The binder covers a largely helical, arginine-rich surface of a MerR transcriptional regulator from Actinomycetes, along with neighbouring loops and strands. It is an antibody Fv with a heavy chain (HC) and a light chain (LC).

Target sequence: MLIGELSRRTGVSPRALRYYEEQGLLDVTRKANGYRTYSPDAATVVVRIRRLLDSGLNSDTIRKLLPCIHGDDPGVELCAEVDDLLRNEIRDIRAEIEELTRRHDALTQLLESSDAP

Starting design: VH: QVQLLQGGAGLLKPSETLSLTCAVYGGSLIGYIWSWIRQPPGKGLEWIGEINHSGNTKYNPSLESRISISVDTSKNQVFLRVRFVTAADTAVYFCSGDGLTSYDPGPEDIWGQGTMVTVSS VL: DIVMTQSPLSLPVTPGEPASISCRSSQSLLDSDGLNELVWYLQKPGQAPHLLIYLASNRVSGVPGRFSGSGSGTDFTLKISRVEVEDVGVYYCMQTLQTPFTFGQGTKLEIK

All structures and binding outcomes here are computed predictions, not measurements. Numbering is sequential along each chain, and residues without HC or LC belong to the target. Each mutant is built on and compared with the baseline, the best design so far.

## HC I30Q

HC Ile30, in CDR-H1, rests against the target loop of Gly56, Leu57 and Asn58. How would I30Q change the interaction?

It is predicted to make little difference, and the baseline stays. Glutamine only grazes that loop and Leu53, and HC Asp104 loses its backbone hydrogen bond to Gly11, so neither contact seems decisive.

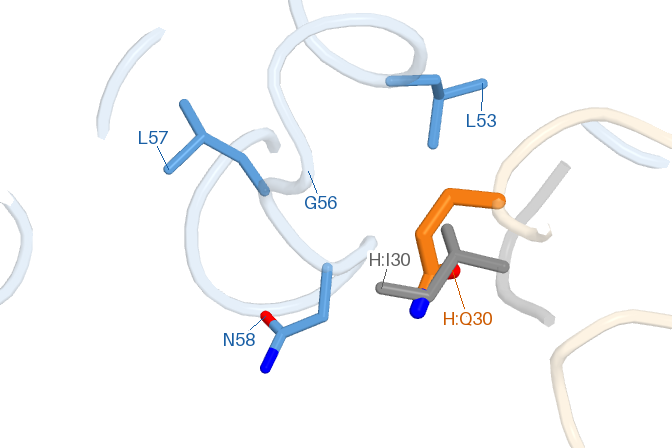
HC I30Q near Leu53, Gly56, Leu57 and Asn58, with the old side chain gray, the new one orange and target residues blue. Only one of the repeated predictions is pictured each time, with dashes for its possible hydrogen bonds; only those that persist from model to model count as bonds in the text.

## HC Y103F + P107T

In CDR-H3, HC Tyr103 lies against Arg50 and HC Pro107 brushes Ser13. Would Y103F + P107T bind better or worse than the baseline?

Neither: predicted binding is about the same, and the baseline stays. Neither new residue can be placed reliably, so contacts cannot explain the result.

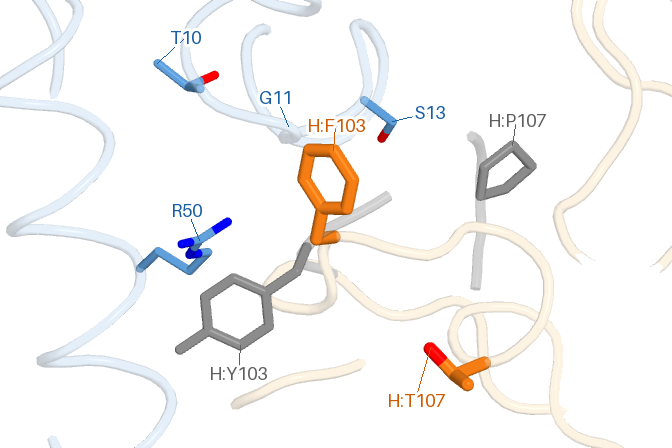
HC Y103F + P107T with Thr10, Gly11, Ser13 and Arg50.

## HC S54N + D98E

HC Ser54, in CDR-H2, has no stable target contact, while HC Asp98, in CDR-H3, forms a salt bridge with Arg15. Is S54N + D98E going to bind worse?

No, it is predicted to bind better, and it becomes the baseline. HC Asn54 hydrogen-bonds to Gln23, and HC Glu98 keeps the salt bridge while also packing against Arg15, though HC Asp104 loses its bond to Gly11. Longer side chains may reach this helix more easily, but either change could account for the gain.

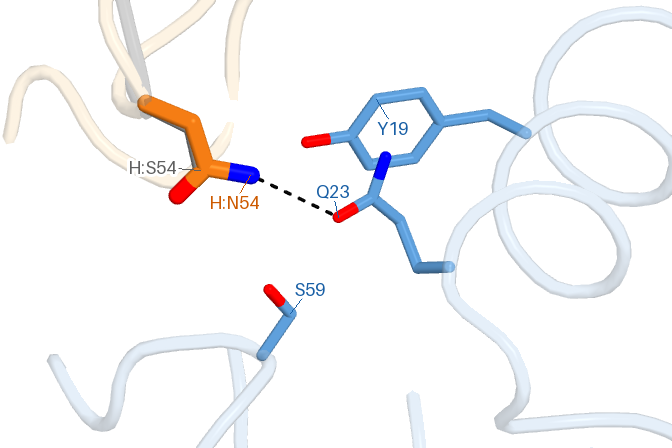
HC S54N with Tyr19, Gln23 and Ser59.

## LC S32P

LC Ser32, in CDR-L1, skims the strand residues Arg30, Gly34, Tyr35 and Arg36. Would ordering S32P give me a better binder?

No, an equivalent one is predicted, and the change is dropped. Proline keeps these faint contacts except for Arg36, suggesting that the loop tolerates its rigid ring.

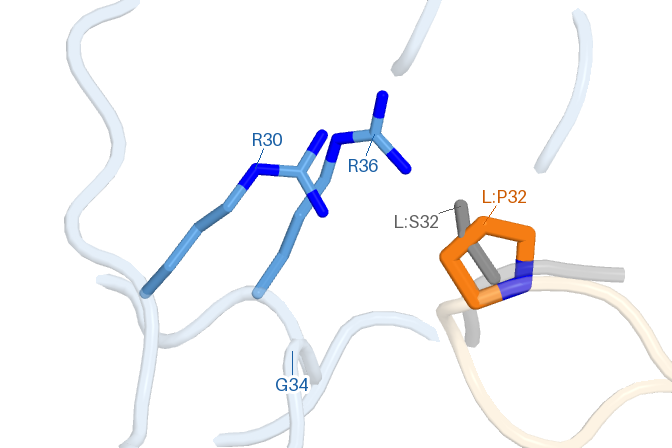
LC S32P with Arg30, Gly34 and Arg36.

## HC H53L + LC L35D

HC His53, in CDR-H2, hydrogen-bonds to Tyr19 and touches Asn58, while LC Leu35, in CDR-L1, sits against Pro14. How would H53L + L35D change the interaction?

It is predicted to weaken it greatly, so the baseline stays. The mutant's pose is uncertain. Leucine cannot replace histidine's hydrogen bond, and aspartate would put a charge beside nonpolar Pro14, so either change could be responsible.

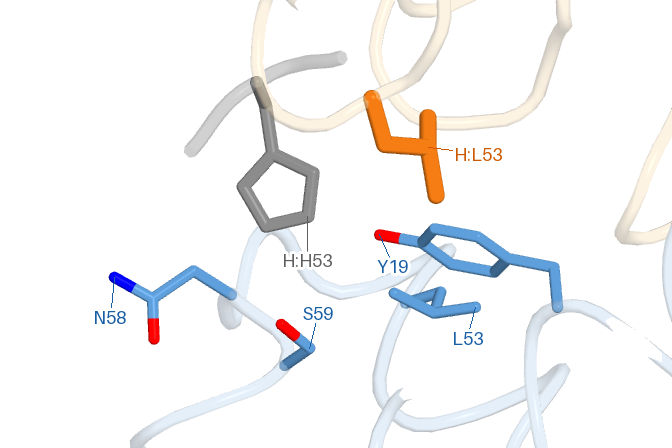
HC H53L with Tyr19, Leu53, Asn58 and Ser59.

## HC N52S + LC D33Q

HC Asn52, in CDR-H2, leans on Tyr19. LC Asp33, in CDR-L1, forms salt bridges with Arg18 and Arg36, bonds to the Arg36 backbone and touches Ile3. Would N52S + D33Q bind better or worse?

Far worse, by prediction, and both changes are dropped. No reliable pose emerges. Removing a negative charge between two arginines is a plausible cause, though the shorter HC Ser52 may contribute.

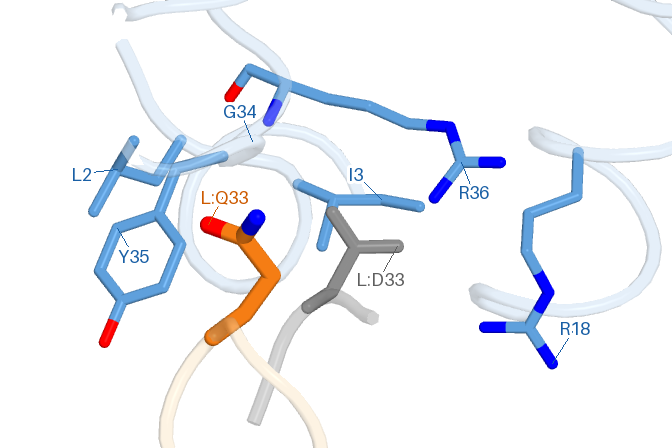
LC D33Q with Ile3, Arg18, Arg36 and their neighbours.

## HC Y32F

HC Tyr32, in CDR-H1, makes no lasting contact with the target. Is Y32F going to bind worse?

No, it is expected to bind about equally, and the baseline stays. Phenylalanine also lies clear of the target, so the hydroxyl seems dispensable. Elsewhere, HC Ile33 gains packing against Tyr19, HC Asn52 bonds to Tyr19 and LC Ser32 bonds to Arg36, without evident benefit.

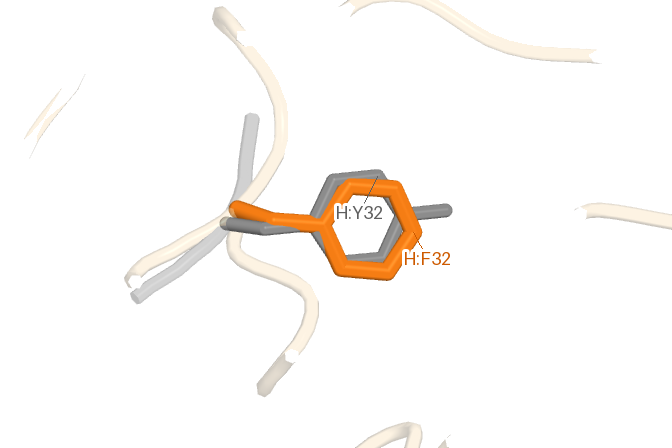
HC Y32F, with no target residue near enough to show.

## LC L55P

LC Leu55, in CDR-L2, rests against Pro14. Would ordering L55P give me a better binder?

No, the prediction is an equivalent binder, so leucine stays. Proline makes no consistent target contact, which suggests that this small hydrophobic contact contributes little.

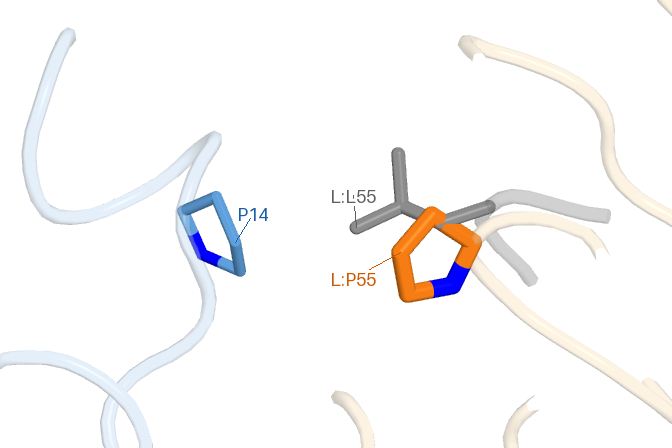
LC L55P with Pro14.

## HC H53D

HC His53 still bonds to Tyr19 and touches Asn58. How would H53D change the interaction?

It is predicted to strengthen it greatly, and this mutant becomes the baseline. Aspartate keeps both partners and adds hydrogen bonds to the side chain and backbone of Ser59. Nearby, HC Asn54 bonds to the Ser59 backbone, HC Asn52 bonds to Tyr19 and HC Ile33 packs against it, while HC Ile30 leaves Leu57. Ser59 lies where a loop gives way to a helix, and the exposed backbone NH groups typical of such sites probably suit a small carboxylate.

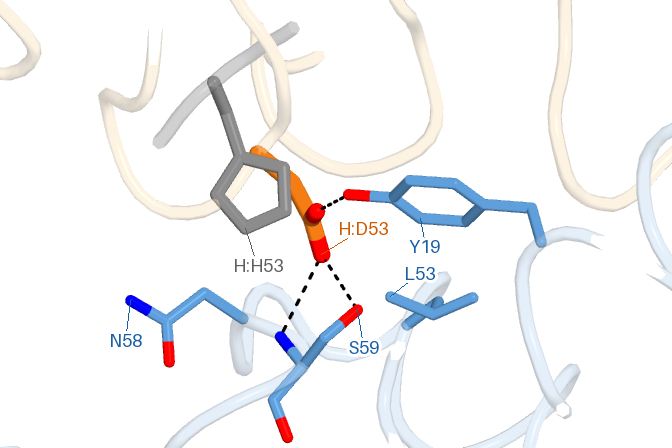
HC H53D with Tyr19, Leu53, Asn58 and Ser59.

## HC D104N

HC Asp104, in CDR-H3, now only grazes Gly11. Would D104N bind better or worse?

Neither: modelled binding is about the same, and the baseline stays. Asparagine finds no steady partner, so the charge here appears unimportant.

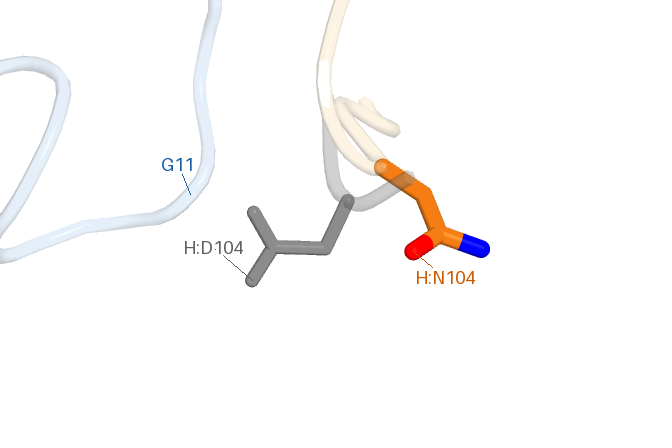
HC D104N with Gly11.

## HC Y103P + LC S32R

In this baseline, HC Tyr103 brushes Gly11 and LC Ser32 hydrogen-bonds to Arg36. Is Y103P + S32R going to bind worse?

Yes, it is predicted to bind worse and is set aside. HC Pro103 still brushes Gly11, while LC Arg32 loses the hydrogen bond and lies against Arg30. Repulsion between the two positive charges is a likely cost, though proline may also constrain CDR-H3.

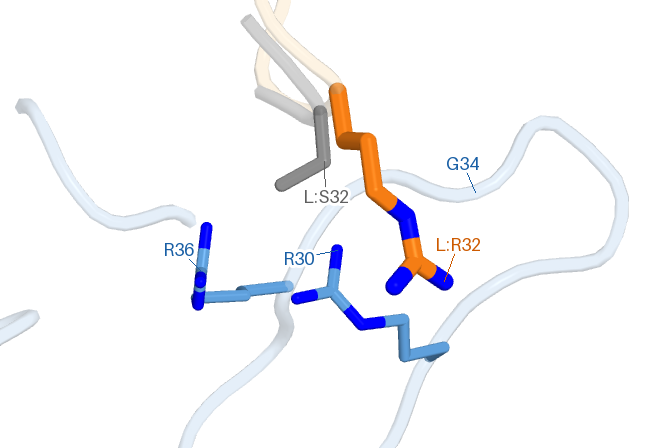
LC S32R with Arg30, Gly34 and Arg36.

## HC T101P

HC Thr101, in CDR-H3, nestles against the helical residues Arg50, Leu53 and Asp54, and hydrogen-bonds to Asp54. Would ordering T101P give me a better binder?

No, a far worse one is predicted, so threonine stays. Proline retains only the Arg50 contact. HC Ile30 also loses its packing against Leu53, as do HC Asp53 and HC Asn54 against Ser59. Losing the hydroxyl and stiffening the backbone probably unsettles the neighbouring loops too.

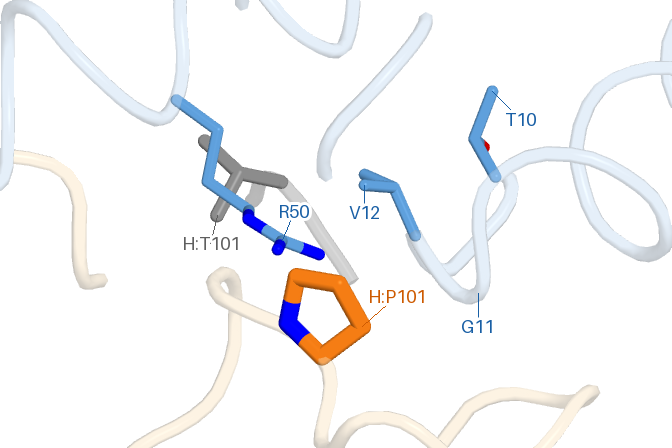
HC T101P with Thr10, Gly11, Val12 and Arg50, the old binder laid onto the new pose.

## HC D53Y + LC F101Y

HC Asp53 bonds to Tyr19 and Ser59 and touches Asn58, while LC Phe101, in CDR-L3, lies against Arg15. How would D53Y + F101Y change the interaction?

It is expected to weaken it greatly, and the baseline stays. HC Tyr53 keeps only Asn58, LC Tyr101 hardly reaches Arg15, and HC Asn54 trades its bond to the Ser59 backbone for one to the side chain. A bulky ring probably fits the aspartate's site poorly, although the two changes cannot be separated.

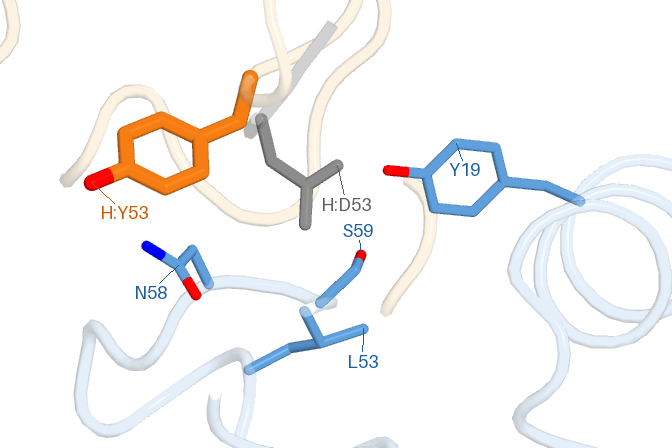
HC D53Y with Tyr19, Leu53, Asn58 and Ser59.

## HC D104N + LC T96Q

HC Asp104 grazes Gly11, and LC Thr96, in CDR-L3, just reaches Arg15. Would D104N + T96Q bind better or worse?

Better, by prediction, and both changes join the baseline. HC Asn104 only grazes Gly11, whereas LC Gln96 packs against Arg15 and hydrogen-bonds to it through its own backbone. HC Ile30 loses its packing against Leu53. Since D104N alone makes little difference, T96Q probably drives the gain.

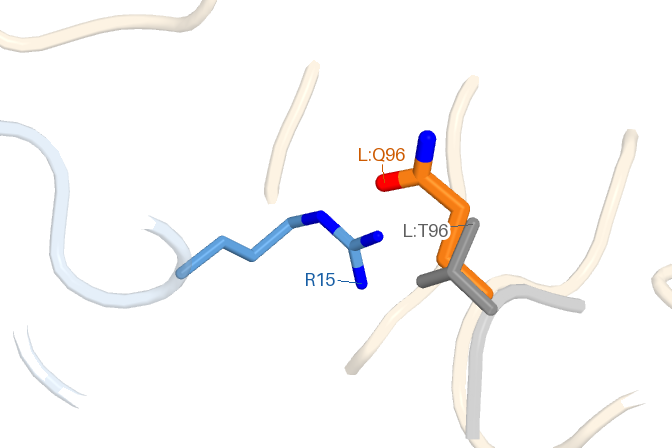
LC T96Q with Arg15.

## HC N54L + Y103N

HC Asn54 now bonds to Gln23, Asp60 and the backbone of Ser59 and Asp60. HC Tyr103 rests on Arg50 and shares a backbone hydrogen bond with Gly11. Is N54L + Y103N going to bind worse?

Yes, weaker binding is predicted, and the baseline stays. HC Leu54 touches Asn58, Ser59 and Asp60 without hydrogen bonds, and HC Asn103 only skims Thr10, Gly11 and Arg50. LC Glu37 also loses a salt bridge with Arg15. The missing polar contacts may explain the loss, but neither change is tested alone.

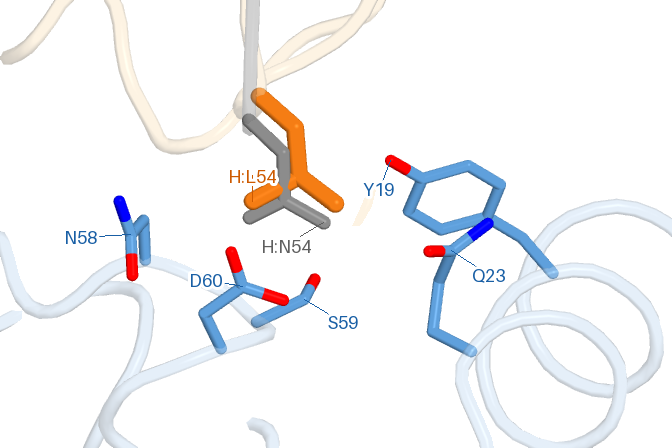
HC N54L with Tyr19, Gln23, Asn58, Ser59 and Asp60.

## Which design comes out ahead?

The best design carries HC H53D + S54N + D98E + D104N and LC T96Q. It is predicted to bind far better than the start, with moderate confidence in the modelled interface.

Final design: VH: QVQLLQGGAGLLKPSETLSLTCAVYGGSLIGYIWSWIRQPPGKGLEWIGEINDNGNTKYNPSLESRISISVDTSKNQVFLRVRFVTAADTAVYFCSGEGLTSYNPGPEDIWGQGTMVTVSS VL: DIVMTQSPLSLPVTPGEPASISCRSSQSLLDSDGLNELVWYLQKPGQAPHLLIYLASNRVSGVPGRFSGSGSGTDFTLKISRVEVEDVGVYYCMQQLQTPFTFGQGTKLEIK

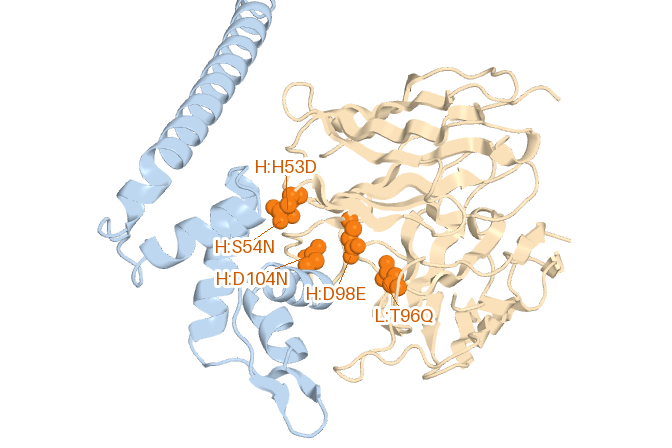
The final complex, with the target pale blue, the binder pale orange and the changed side chains as orange spheres.

## What does this target want from a binder?

The predictions favor compact polar side chains in CDR-H2, facing Tyr19, Gln23, Ser59 and Asp60. HC Asp53 has the clearest support, flanked by hydrogen-bonding HC Asn52 and HC Asn54. They also favor keeping HC Thr101, whose small side chain both packs and hydrogen-bonds at the helix bearing Asp54.

Around Arg15, Arg18 and Arg36, the favored design presents acids (HC Glu98, LC Asp31, LC Asp33 and LC Glu37), with LC Gln96 against Arg15 and nonpolar LC Leu35 on nearby Pro14. HC positions 30, 32 and 104 and LC position 55 tolerate the changes tried.

The predictions argue most directly against proline at HC 101. Less certainly, because the evidence comes from paired changes, they suggest avoiding hydrophobic or bulky replacements at HC 53 and 54, a positive charge at LC 32, an acid at LC 35 and loss of the acid at LC 33.